# Mutating a minibinder against a Clostridium thioredoxin domain protein

The target is a thioredoxin domain-containing protein from Clostridium, possibly a single domain of it. The site spans its C-terminal helix, a nearby pair of strands with their connecting loop, and the end of an N-terminal helix.

Target sequence: MEEIKNINYIENTIRDNSMVLIYFSSNEKCNVCTTLKDKVNVIGEKYNIKVFNVNIDNFKEASGRYNIFTVPTTLFYIEGKEILREGRYTSLMEFEEKIKRYCDLYGDISK

Starting minibinder, 83 residues: HIDIEKTYKASKKTAKAIRKIIEKDKNMSEKRKDKLIKILLLILRIARALIKYLKSKGIGKKLIKKLEKLKDDASDLIDELIN

Modelled complex:
């Protein structure tokens, strides 16, 4: 999972990929972020979705730009639009089910 | 030759029709929701591609704004169908 440290890079990633996951984390304020990061990375690999990490400890501009009030928070973008947003206390199983549904639907469009 | 304005207008008309379907059918089947989401995702892809093209040519500033609004409208409709 590549870490992004620049706002323009986040915007380019959202623009340039058909689907992308962006995982917002903190080393200072989030002790579960490492464990959940691995789970989000597995989802990305399973569905062939690029996953990027944004650490907010020294990057408050990113938390403000994307309305990140708690960490971890995972954003799912399709065609440049935020489709799903998942916080740290929500079931990752339910989040993955929603991602799978979108991947199935989006694959049908490609055919 | 793709007529960008005609494509925008067709996409906008389709999104408006989907809005009316959602408002009329409060108990829509999951299968029908899936079909509408698929169409809306296609609209997102088309709008993104058209915006990228217009920006690369440095033209169509007003049409770019219209396409951005269309993307927002399509995204809102997807949210309503999922939630």
């Amino acid at each position: 999972m590549e870490e992004i440290k620049n706002i323009n890079y986040i915007e380019n990633t959202i623009r340039d990929n058909s689907m992308v996951l962006i995982y917002f984390s903190s080393n200072e304020k989030c002790n579960v972020c490492t464990t959940l990061k691995d789970k989000v990375n597995v989802i990305g690999e399973k569905y062939n979705i690029k996953v990027f990490n944004v650490n907010i400890d020294n990057f408050k501009e990113a938390s403000g730009r994307y309305n990140i009030f708690t960490v971890p928070t995972t954003l799912f973008y399709i065609e440049g639009k935020e489709i799903l947003r998942e916080g740290r206390y929500t079931s990752l199983m339910e989040f993955e089910e929603k991602i799978k549904r979108y991947c199935d639907l989006y694959g049908d469009i490609s055919k | 030759h793709i007529d960008i304005e005609k494509t925008y207008k067709a996409s906008k008309k389709t999104a408006k029709a989907i809005r009316k379907i959602i408002e009329k059918d409060k108990n829509m089947s999951e299968k029908r929701k899936d079909k509408l989401i698929k169409i809306l995702l296609l609209i997102l892809r088309i709008a993104r591609a058209l915006i990228k093209y217009l920006k690369s040519k440095g033209i169509g500033k007003k049409l770019i704004k219209k396409l951005e609004k269309l993307k927002d409208d399509a995204s809102d409709l997807i949210d309503e169908l999922i939630n």

All structures are computed, and each effect on binding is judged from a modelled interface rather than measured. Each candidate is built on and compared with the reference, the best design so far, beginning with the starting minibinder.

## 1. D34T and L41V

Q: What happens with D34T and L41V, both in binder helix 2?

A: The pair is predicted to be strongly deleterious. In the reference, binder Asp34 forms a salt bridge with target Arg101 and rests against Leu105, while binder Leu41 meets target Ile78 and Ile109. The candidate cannot be placed reliably on the target, so its contacts are unknown. Neither mutation is kept.

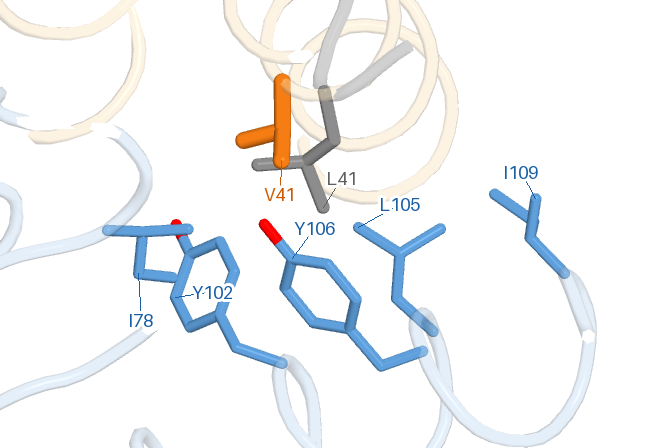
L41V, with the old side chain gray, the new one orange, and target Ile78, Tyr102, Leu105, Tyr106 and Ile109 blue. In every panel, a dashed line is a polar contact in that particular model; the text counts only contacts that most of the models share.

## 2. L41V and D72A

Q: How does L41V fare alongside D72A in helix 3?

A: A strongly deleterious effect is predicted, and the reference stays. Alanine cannot make the salt bridge that joins binder Asp72 to target Lys81, but with two mutations and no dependable binding geometry, the cause is unresolved.

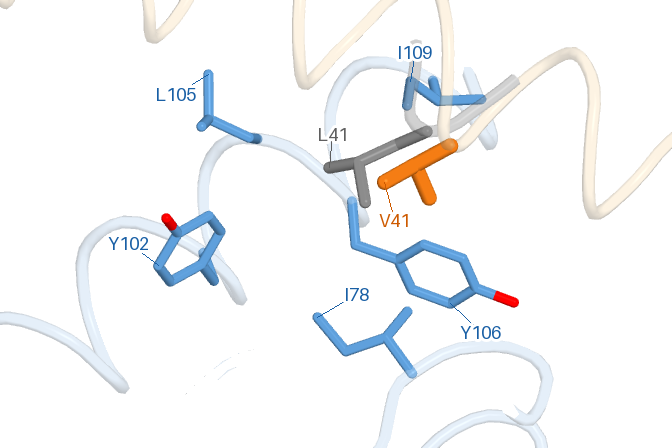
L41V among target Ile78, Tyr102, Leu105, Tyr106 and Ile109.

## 3. K33R and L41V

Q: What if L41V comes with K33R in helix 2?

A: This too is predicted to be strongly deleterious and is dropped. Binder Lys33 only grazes target Arg101, and arginine preserves its charge, yet the complex is again uncertain. The shared L41V is the likely cause, though it is never tested alone. Shorter, beta-branched valine may not reach the target's hydrophobic side chains, and it suits a helix less well.

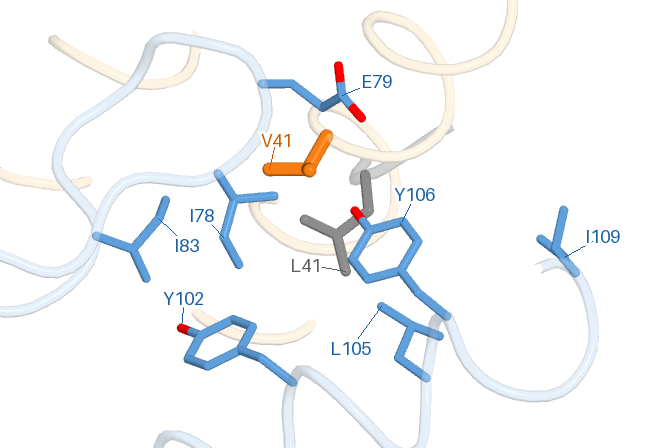
L41V with target Ile78, Glu79, Ile83, Tyr102, Leu105, Tyr106 and Ile109.

## 4. R45N and S75F

Q: What comes of R45N in helix 2 with S75F in helix 3?

A: The combination is predicted to be deleterious and is set aside. Binder Arg45 lies along target Glu79 and hydrogen-bonds to Ser110; Asn45 instead bonds to target Glu79 and Tyr106. Binder Phe75 touches target Lys81, as serine does. Lost reach or added bulk could be responsible.

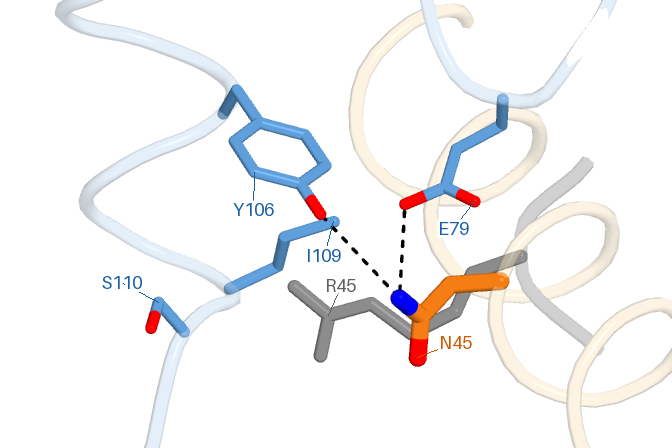
R45N near target Glu79, Tyr106, Ile109 and Ser110.

## 5. D72N

Q: What does D72N do in helix 3?

A: It is predicted to be beneficial and enters the reference. Binder Asp72 pairs with target Lys81, whereas Asn72 has no persistent partner in this model. The contacts do not explain the gain.

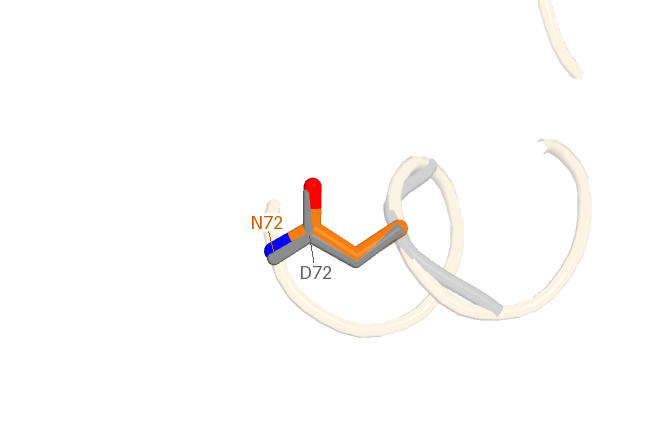
D72N, with the old binder overlaid on the new pose and no target residue near enough to draw.

## 6. K38L and R48Q

Q: How does helix 2 respond to K38L and R48Q?

A: Together they are predicted to be strongly deleterious, so both are discarded. Binder Lys38 salt-bridges target Asp108 and leans on Leu105 and Ile109. Binder Arg48 pairs with target Glu79 and bonds to the Arg15 backbone. No trustworthy complex emerges for the candidate, perhaps because both acidic target residues lose a positive partner.

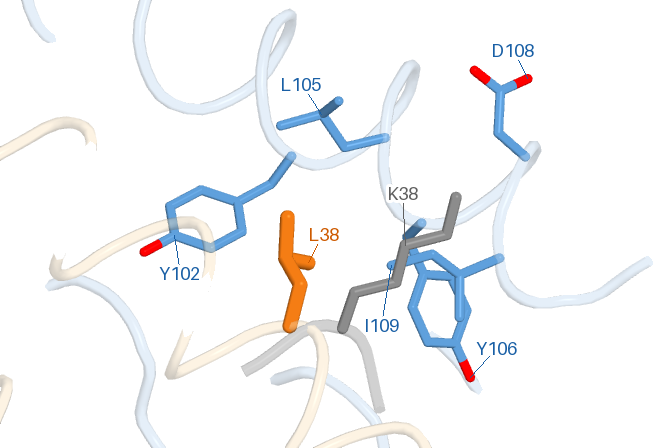
K38L beside target Tyr102, Leu105, Tyr106, Asp108 and Ile109.

## 7. D79Q

Q: What is the effect of D79Q in helix 3?

A: The prediction is beneficial, and the mutation is carried forward. Binder Asp79 salt-bridges target Lys81, while Gln79 hydrogen-bonds to the backbone of target Glu82. A longer, neutral amide may suit this strand better. Other contacts shift too: binder Ile37 and Leu41 gain target Leu105, and binder Arg45 gains a salt bridge to target Glu79, while some packing elsewhere is lost.

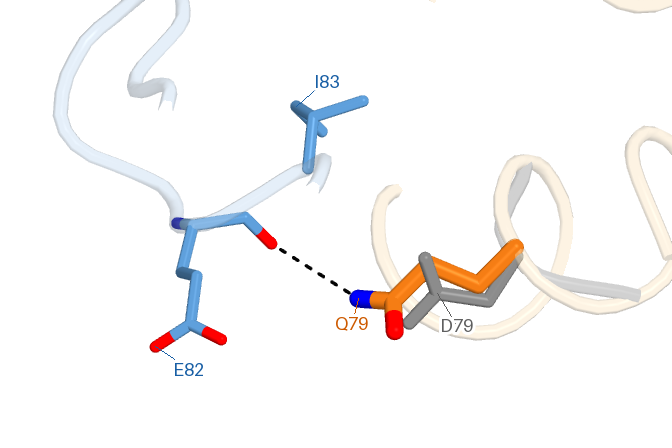
D79Q by target Glu82 and Ile83, with the old binder overlaid on the new pose.

## 8. N72W

Q: How does N72W compare with the reference?

A: It is predicted to be deleterious, so asparagine stays. In the current reference, binder Asn72 hydrogen-bonds to target Lys81, which Trp72 merely brushes. The large ring seems to give up a polar contact without finding a surface to cover.

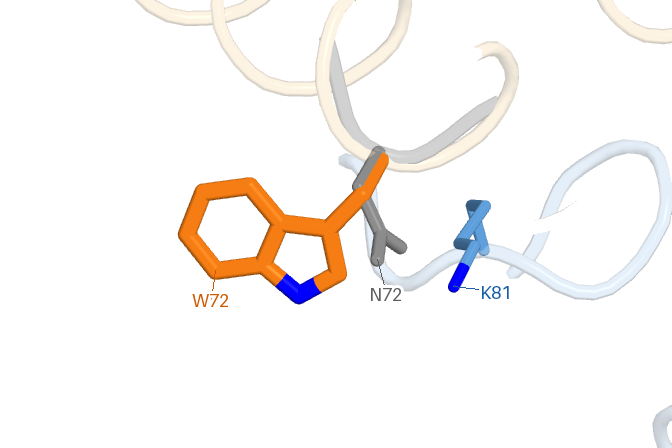
N72W next to target Lys81.

## 9. E30K and I82Q

Q: What follows from E30K in helix 2 and I82Q in helix 3?

A: Predicted to be beneficial, this candidate becomes the reference. Binder Ile82 sits against target Arg101 and Tyr102, whereas Gln82 hydrogen-bonds to target Tyr102 and the Ile83 backbone. Binder Lys30 touches target Arg101, putting like charges together where Glu30 makes a salt bridge. Binder Leu44 also gains target Lys81. The new contacts may outweigh the repulsion, but neither mutation can be credited separately.

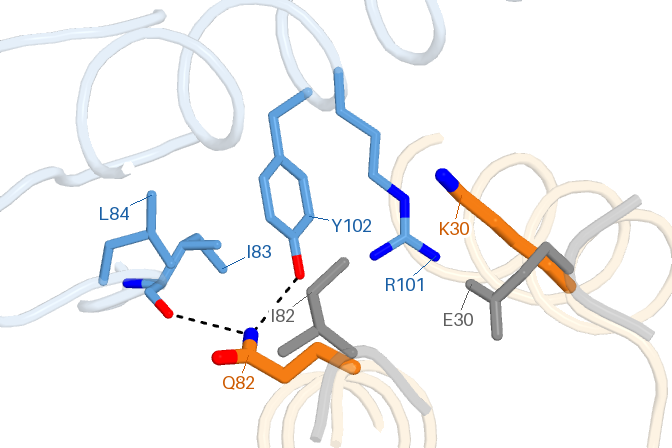
I82Q and E30K with target Ile83, Leu84, Arg101 and Tyr102.

## 10. Q82M

Q: What does Q82M change in helix 3?

A: It is predicted to be neutral, and the reference holds. Binder Met82 gives up glutamine's hydrogen bonds and settles against target Arg101 and Tyr102, while binder Gln79 gains target Ile83. Packing appears to replace polar bonding at about equal value.

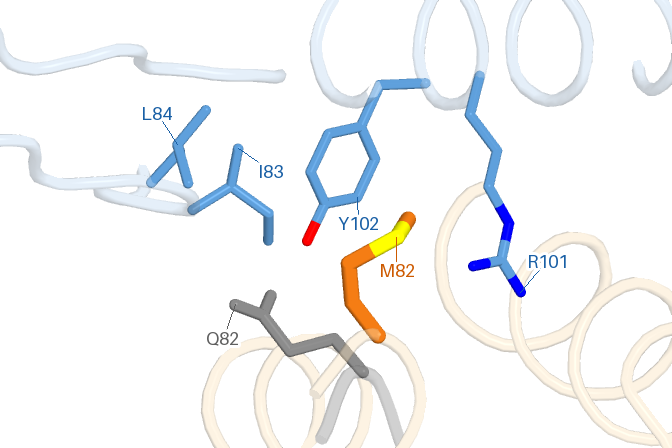
Q82M facing target Ile83, Leu84, Arg101 and Tyr102.

## 11. L42I

Q: How does L42I in helix 2 perform?

A: A neutral effect is predicted, and leucine remains. Either binder side chain contacts target Ile109, suggesting that branching matters little here.

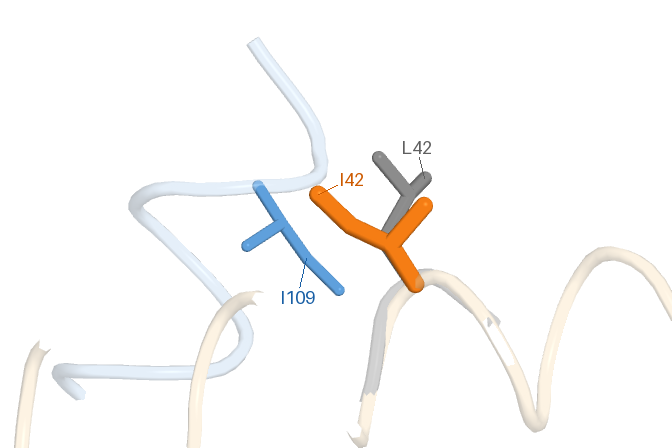
L42I beside target Ile109.

## 12. R48H and Q82M

Q: What happens when R48H in helix 2 accompanies Q82M?

A: The pair is predicted to be beneficial, and both are kept. Binder Arg48 salt-bridges target Glu79 and bonds to the Arg15 and Asp16 backbones. His48 nestles against target Arg15 and Glu79, hydrogen-bonding to the backbone of each. Binder Met82 again trades hydrogen bonds for contact with target Arg101 and Tyr102. Binder Leu44 gains target Ile78, and binder Lys52 gains target Arg15.

Since Q82M alone is neutral on the same reference, the gain likely depends on histidine, by itself or with methionine. Its compact ring may allow a closer fit.

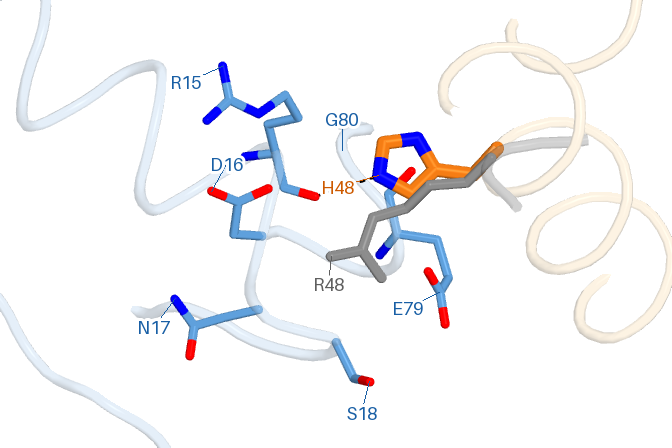
R48H among target Arg15, Asp16, Asn17, Ser18, Glu79 and Gly80.

## 13. K52L

Q: What about K52L, farther along helix 2?

A: This mutation is predicted to be neutral and is not adopted. Binder Lys52 and Leu52 both rest on target Arg15, so the contact seems not to depend on charge.

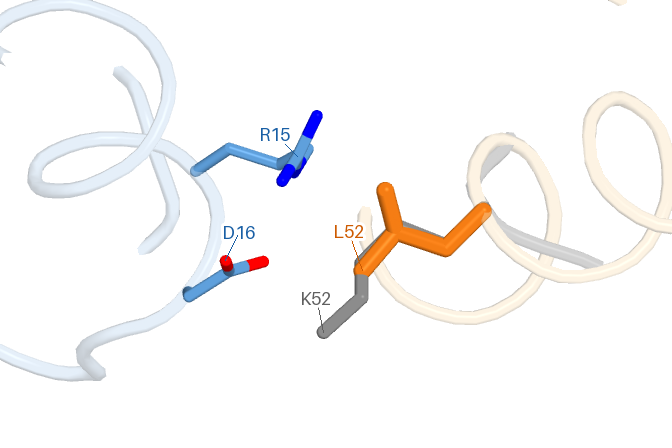
K52L near target Arg15 and Asp16.

## 14. D34G

Q: What results from D34G in helix 2?

A: The predicted effect is neutral, leaving the reference unchanged. Binder Gly34 loses the salt bridge and scarcely reaches target Arg101 or Leu105. A new backbone hydrogen bond between binder Lys30 and target Arg101 may compensate.

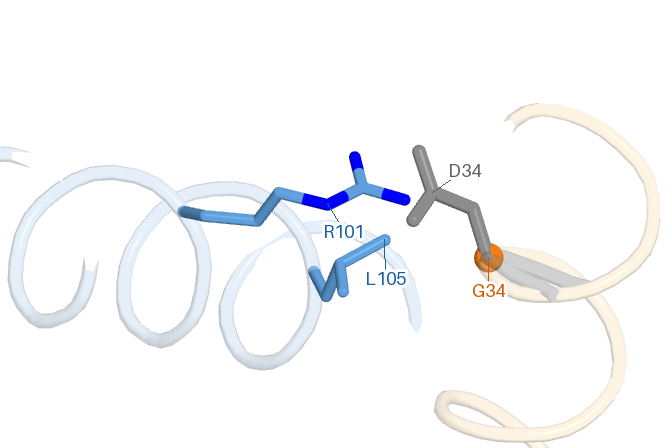
D34G opposite target Arg101 and Leu105.

## 15. S75V

Q: How does S75V affect helix 3's interface?

A: Valine is predicted to be neutral, so serine stays. Binder Ser75 touches target Lys81 and bonds to the Glu82 backbone. Val75 keeps the first contact and swaps the second for target Ile83, apparently an even exchange.

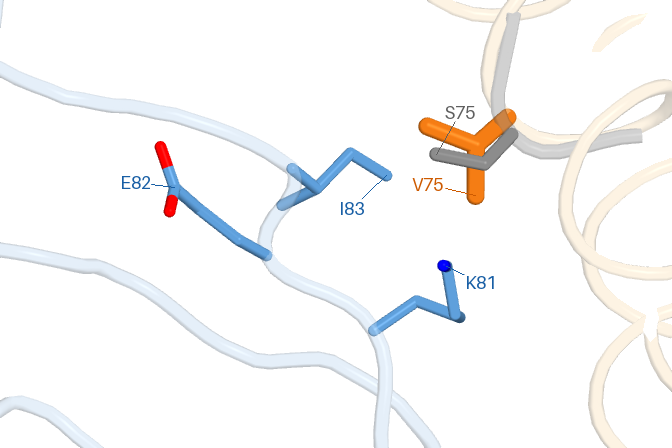
S75V alongside target Lys81, Glu82 and Ile83.

## 16. K71N

Q: Where does K71N in helix 3 leave the design?

A: It is predicted to be neutral and is not retained. Binder Asn71 still meets target Lys81 but lacks lysine's bond to the target Glu79 backbone, and binder Leu44 loses target Ile78 and Lys81. These contacts appear dispensable here.

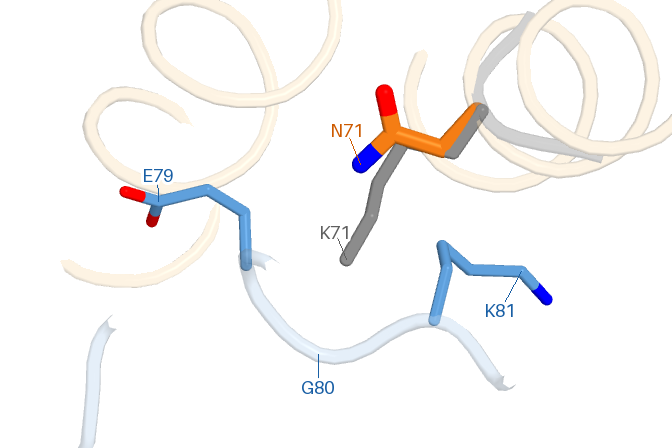
K71N by target Glu79, Gly80 and Lys81.

## The overall best and what the target wants

Candidate 12 ranks highest, carrying E30K, R48H, D72N, D79Q and I82M. It is predicted to bind far better than the start, with a confidently modelled interface.

Final sequence: HIDIEKTYKASKKTAKAIRKIIEKDKNMSKKRKDKLIKILLLILRIAHALIKYLKSKGIGKKLIKKLEKLKNDASDLIQELMN

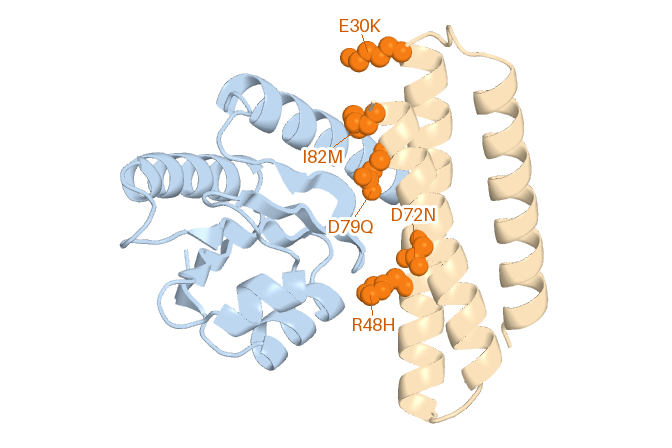
The final complex, with the target pale blue, the binder pale orange, and side chains that differ from the start as orange spheres.

On binder helix 2, the predictions favor a hydrophobic center, with Leu41 against target Ile78, Leu105 and Tyr106, flanked by binder Ile37 and Leu44. They favor keeping long, positive binder Lys38 and Arg45 near target Asp108 and Glu79, though both are tested only in paired mutations. Histidine suits binder position 48, between target Arg15 and Glu79.

On helix 3, they favor neutral amides over aspartate at binder positions 72 and 79, near target Lys81 to Ile83. A small serine or valine fits binder position 75, and methionine or glutamine fits position 82, beside target Tyr102. Binder positions 34, 42, 52 and 71 tolerate the single mutations tried.

The predictions argue against tryptophan at binder position 72 and, from paired mutations, against valine at 41, K38L with R48Q, and R45N with S75F. They give no reason to preserve every salt bridge, since each beneficial candidate gives one up.